# Interface swaps in a minibinder against a DUF2383 domain protein

The target is a DUF2383 domain-containing protein from Rhodobacterales.

Target sequence: MPVDTHDTTAALSQLATDIVDIIKGYEVMEKRADGDLRPIAQRLHALHEAHAAELMTVMEEMGGRPEDTGSMMGAVNQAVAAGRGWFDALDHSTLPWILTGEQRLLHSYDGALAAAETRPELQEILLDQRAALEAQIHALRKG

Starting binder: SPPPTRSDILFEDILALAKFPFGSVTREQAEALYERLLAENGVDPETASPDEIREFRNRFLRQFEREYQ

This is the structural model for those sequences.
Amino acid sequence: MPVDTHDTTAALSQLATDIVDIIKGYEVMEKRADGDLRPIAQRLHALHEAHAAELMTVMEEMGGRPEDTGSMMGAVNQAVAAGRGWFDALDHSTLPWILTGEQRLLHSYDGALAAAETRPELQEILLDQRAALEAQIHALRKG
Amino acid sequence: SPPPTRSDILFEDILALAKFPFGSVTREQAEALYERLLAENGVDPETASPDEIREFRNRFLRQFEREYQ
């Protein structure tokens, strides 16, 4: 039984939510990362922002509501102001938690891919984003 | 209303960070663990050094993973 449009939209919305959450995590991490962790956080933050923007465009093209994508972009752009930059620098011990979070995001991509099984253009976009993220995880585990 | 305490700020920081590796983190689970670990480790957020905060945060994340993941 092919996955219907409602199931695809729900899976994409969940993926978009997971990406926004990780972007907000990087907002904290990037400001407070020490040494070698900072460029890692900056690179992953930028990757996720690019992926979120592309996903929002795809969701609009699939007939998604503009207020839904605008809401997500607003959440991405909303600064986390109070308190978060106050405590201690984040050091190398944070890297395993970064990789844990990135690995969980790969599973969100797998869910979206399953829901996009009958939509080759969407599937290609999701596979490309997943591959880029997986390459970053692999590089960080080797480096 | 009263301003947030140093402990309130630390808890919100830890809660936000915990959502990164673990996805959905209920406030109730995180708060219960936070209060328990502060007591068990004798950490006073009002006086703790940066090193003590860093170690406490890492302990929180490890313990949260064990209990809820």

All complexes here are computer models, and the binding outcomes are predictions drawn from them, not measurements.

## F22H+R54L

Binder F22 rests on target W97 and makes a backbone hydrogen bond to R104, while binder R54 forms a salt bridge with target D91. Under this variant, predicted interaction is strongly disfavoured relative to the starting design, our first reference. No reliable pose emerges. Histidine is more polar and leucine cannot pair with an acid, so either swap could be responsible.

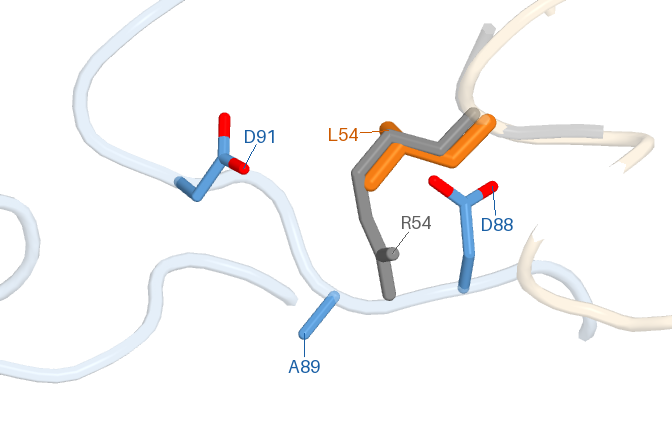
R54L on the earlier pose near D88 and D91, with the old side chain gray, the new orange and target residues blue. The close-ups each come from a single predicted structure, whose polar contacts are dashed; the text counts only contacts that most of the models share.

## F22A+I53K

Binder F22 lies against target W97, and binder I53 against target F87. Here the pair sharply lowers predicted binding. The model cannot place the binder with confidence, plausibly because one aromatic patch loses its partner ring while the other is offered a charge.

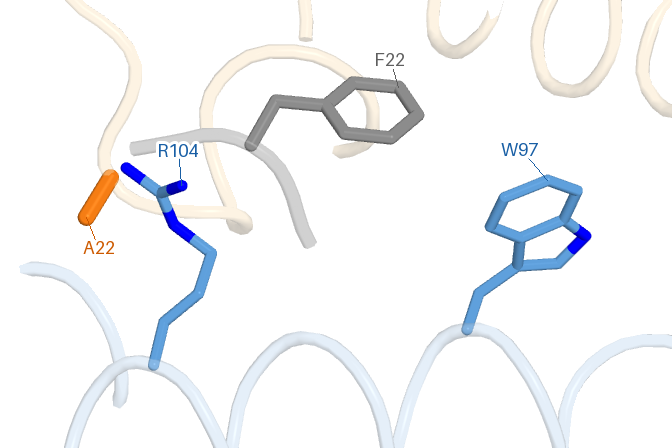
F22A on the earlier pose, beside target W97 and R104.

## F22E+R57H

This pairs another swap at F22, the partner of target W97, with one at binder R57, which sits near the like-charged target R32. F22E+R57H is expected to weaken binding greatly. The pose is uncertain, but any relief from repulsion may be outweighed by putting an acid against tryptophan.

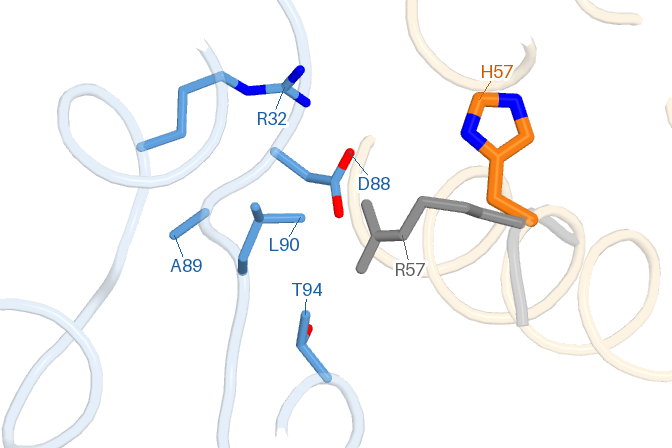
R57H on the earlier pose, near target R32, D88 and L90.

## I9T+L10Q

In the binder's first helix, I9 touches target loop residues W86 and F87, and L10 touches F87. Predicted interaction is heavily disfavoured under this variant. It has no dependable pose, which suggests that polar side chains cover these rings poorly.

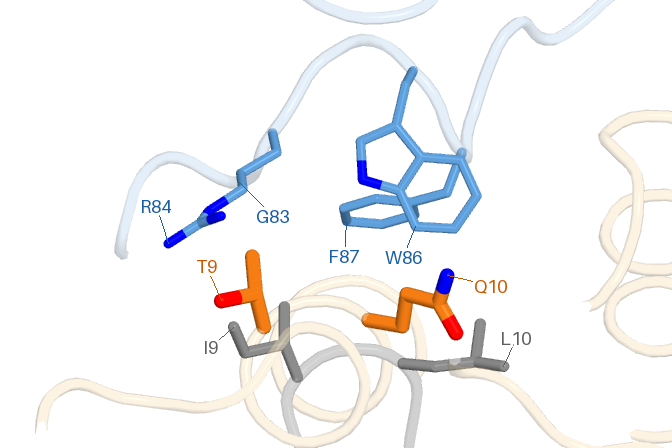
I9T+L10Q beside target W86 and F87.

## F20L+F22Y

Binder F20 nestles among target helix residues I22, G25, Y26, M29 and I98, and binder F22 meets W97. Here the swaps lower computed binding steeply, and no convincing complex forms. Although both look conservative, leucine may underfill the site, or tyrosine's hydroxyl may fit badly.

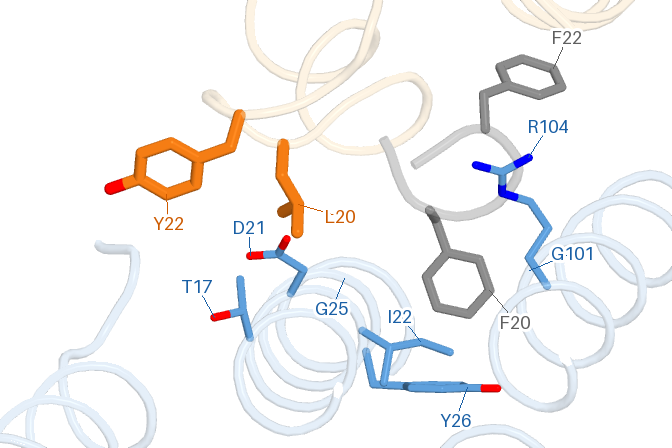
F20L+F22Y on the earlier pose, near target I22, G25, Y26 and R104.

## R54E+L61K

In the binder's third helix, R54 pairs with target D91 and L61 leans on target W97. R54E+L61K is expected to weaken binding severely. Without a trustworthy pose, the suspects are repulsion from D91 and lost hydrophobic cover on W97. The starting design remains the reference.

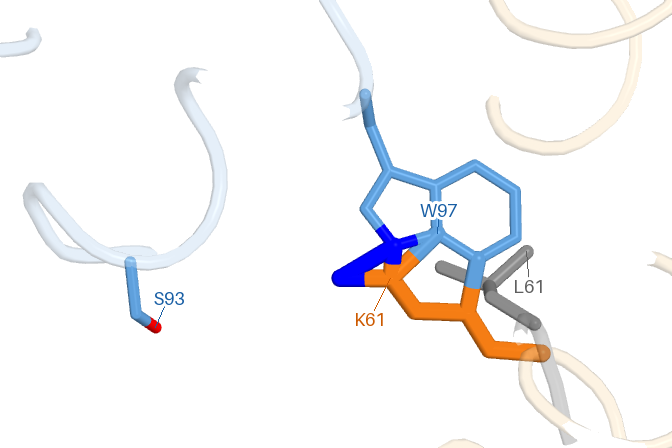
L61K beside target S93 and W97.

## P21V+I53L

Binder P21 contacts target W97 and T100, with a backbone hydrogen bond to R104, and binder I53 contacts target F87. Under this variant, predicted interaction is favoured, so it becomes the reference.

V21 keeps proline's contacts, while L53 only grazes F87. Binder D13, A16 and L17 now reach target V28, K24 and M29, respectively. Target R32 loses its salt bridge to D13 but also its unfavourable neighbour R57. A subtle reseating may explain the gain, though neither swap is isolated.

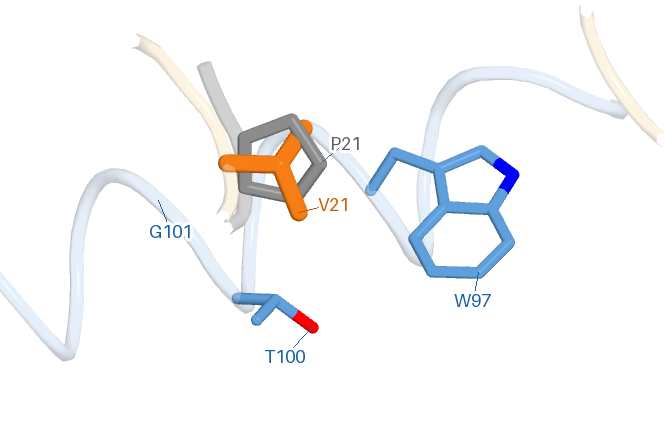
P21V beside target W97, T100 and G101.

## A16D+L53A

Binder A16 touches target K24, and binder L53 brushes target F87. Here the pair raises predicted binding substantially, and both swaps carry into the new reference.

D16 forms a salt bridge with target R84, which binder E12 now also engages through packing and a backbone hydrogen bond. A53 sits against F87 despite being smaller. Charge pairing and a closer approach to the loop probably both help.

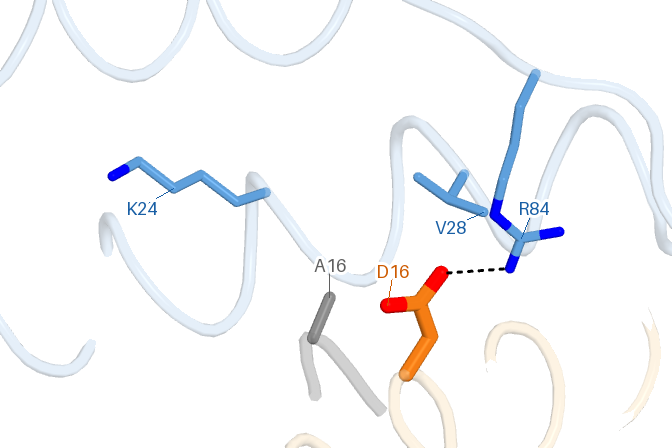
A16D with target K24, V28 and R84.

## L10D+R54Q

Binder L10 covers target F87, and binder R54 bridges to target D91. L10D+R54Q is expected to weaken binding considerably. The pose shifts, leaving D10 without a steady contact and Q54 skimming the area around D88 and D91. Binder R6 and I9 also leave F87. Removing a hydrophobic contact and an ion pair together probably loosens the hold on this loop.

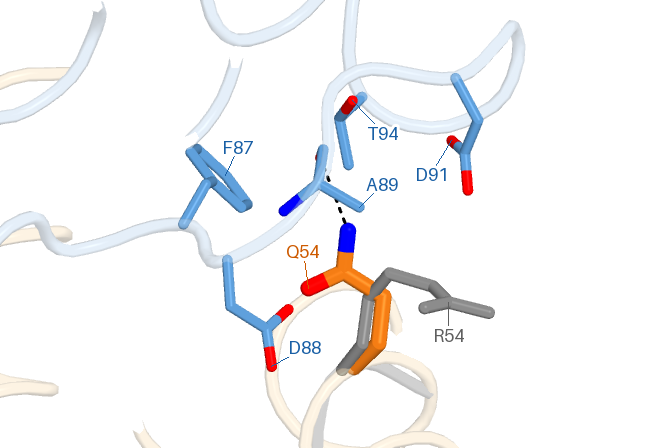
R54Q near target F87, D88 and D91, with the old binder laid onto the new pose.

## L10M+L17S

Binder L10 lies on target F87, and binder L17 now rests on target T94. Predicted interaction is strongly disfavoured under this variant. M10 finds no lasting partner, S17 hardly reaches target W86, and binder I9 loses F87. Methionine is hydrophobic too, so leucine's shape may matter, or serine may simply leave a gap.

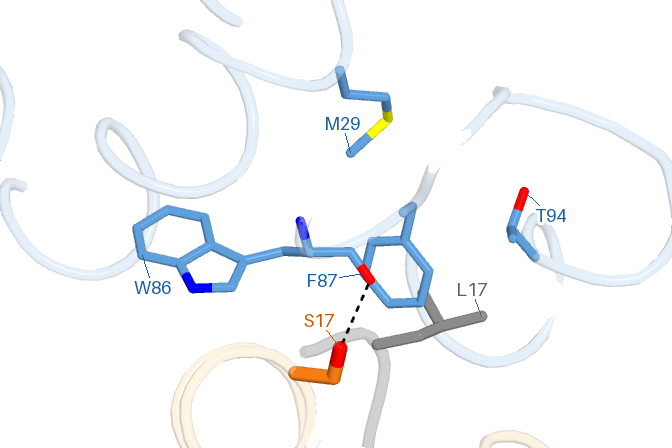
L17S among target M29, W86, F87 and T94.

## D13N+A48I

Binder D13 bridges to target R32 and R84, packs against R32, W86 and F87, and hydrogen-bonds to the F87 backbone, though it sits near the acidic D88. Binder loop residue A48 grazes F87. Here the swaps lower predicted binding.

N13 hydrogen-bonds to the backbone of target G85 and F87, and I48 packs against F87, but the salt bridges disappear. The acid's charge seems worth more than the added packing.

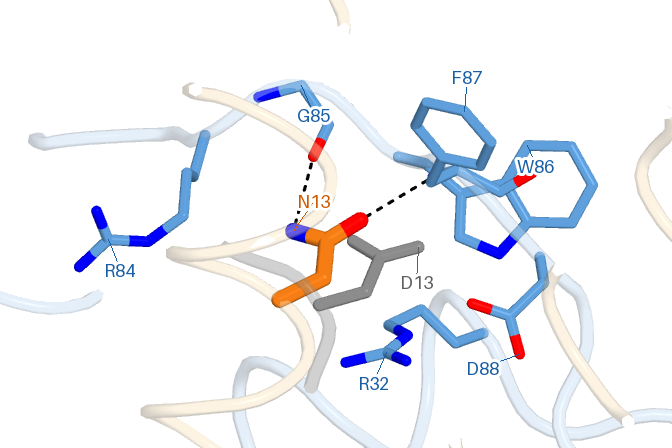
D13N with target R32, R84, G85, F87 and D88.

## V21A+E55R

Binder V21 touches target W97 and T100 and bonds to R104 through its backbone, while binder E55 has no stable target contact. V21A+E55R is expected to improve binding, and it becomes the reference.

A21 retains valine's contacts, and binder F20, F22 and N58 gain contacts with target G101, T100 and S93, respectively. Alanine may let its neighbours settle closer. R55 has no steady partner either, so the contacts cannot explain any contribution from it.

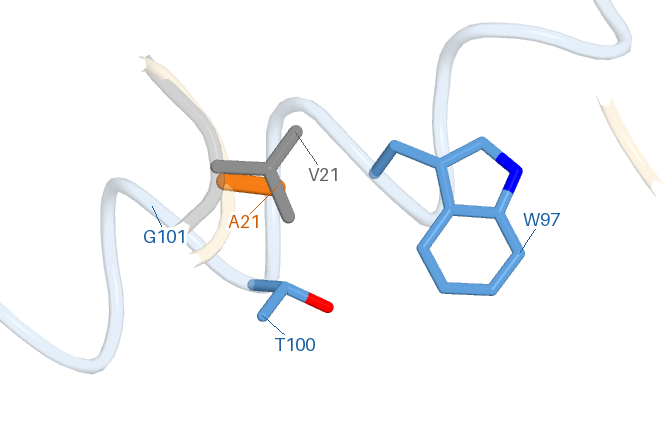
V21A beside target W97, T100 and G101.

## A21V+A53L

Binder A21 sits against target W97 and T100, and binder A53 against target F87. Under this variant, predicted interaction is greatly disfavoured. Both larger residues keep those partners, but binder F20 loses target G101, I9 loses W86, and D13 loses its bond to the F87 backbone. This same pair improved on the starting P21 and I53, so its cost is relative: alanines probably allow a snugger fit.

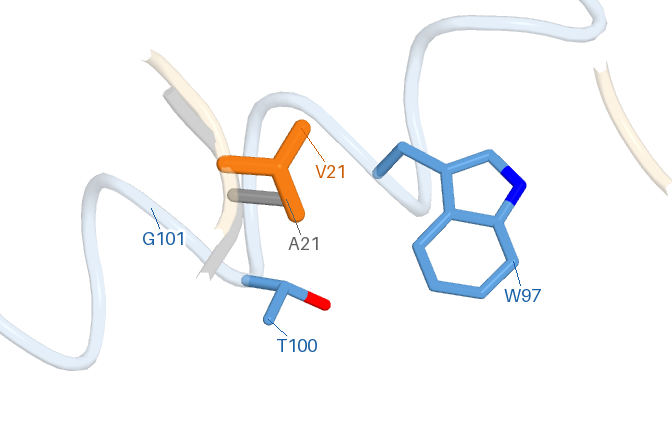
A21V beside target W97, T100 and G101.

## A21S+A48M

Binder A21 meets target W97 and T100, while binder A48 lies at the edge of target F87. Here the pair keeps predicted binding about steady, and the reference stays. S21 adds a hydrogen bond to the W97 backbone but no longer packs against T100. M48 still only brushes F87, and binder R54 loses a salt bridge to target D88. These changes may roughly cancel.

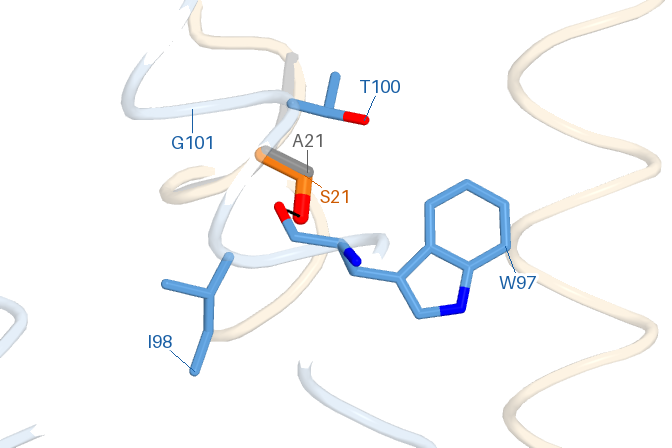
A21S near target W97, I98, T100 and G101.

## K19N+F22N

Binder K19 only skirts target R104, whereas binder F22 covers target W97 and T100. K19N+F22N is expected to weaken binding drastically. Both asparagines merely graze R104, and the packing at position 22 is gone. Losing the ring is the likelier cause, consistent with the earlier F22 swaps, although none was made alone.

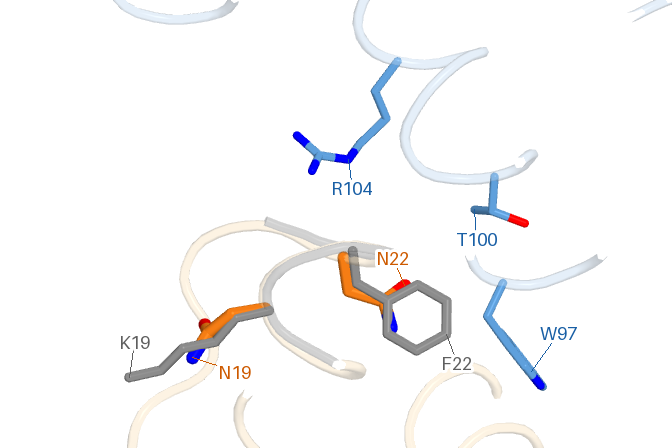
K19N+F22N near target W97, T100 and R104.

## D16A+A21V

Binder D16 pairs with target R84, and binder A21 contacts target W97 and T100. Predicted interaction is disfavoured under this variant. V21 keeps alanine's contacts, but A16 makes only glancing ones around target K24 and V28. Binder E12 also loses its packing on R84, and D13 its salt bridge there. D16 may therefore anchor a wider network, though valine's bulk could share the blame.

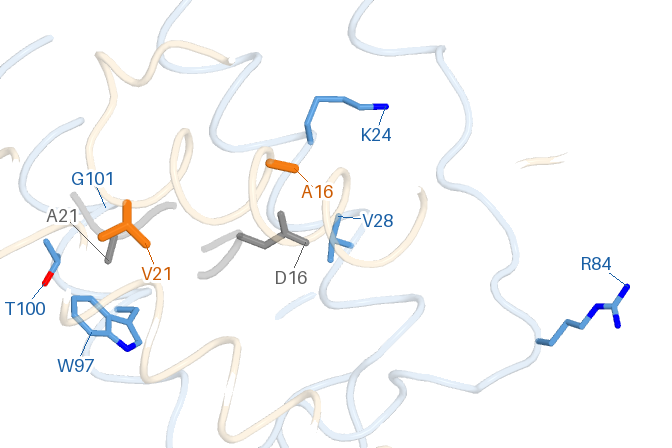
D16A+A21V with target K24, V28, R84, W97 and T100.

## What this target wants

The best design comes from the V21A+E55R variant and differs from the start by A16D+P21A+I53A+E55R. It has a confidently modelled interface and is predicted to bind far better than the starting design.

Final binder: SPPPTRSDILFEDILDLAKFAFGSVTREQAEALYERLLAENGVDPETASPDEARRFRNRFLRQFEREYQ

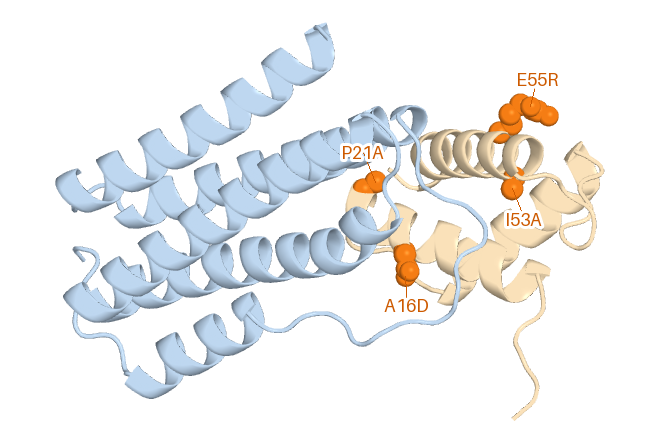
The whole final complex, with the target pale blue, the binder pale orange and side chains changed from the start as orange spheres.

The predictions favour hydrophobic cover at three sites. Binder F20 fills the site around target Y26, M29 and I98, binder F22 and L61 cover target W97, and binder I9 and L10 hold the target's W86–F87 loop. Binder L17, against target T94, also looks worth keeping.

Around these sites, they favour complementary charge: acids at binder 13 and 16 facing target R32 and R84, and arginine at binder 54 facing target D88 and D91. Small residues seem best at binder 21 and 53, with serine apparently tolerated at 21.

The models argue against replacing F22, putting polar groups on the aromatic patches, neutralising the salt bridges or enlarging those two alanines. Since every variant pairs two swaps, each single-position preference remains an inference.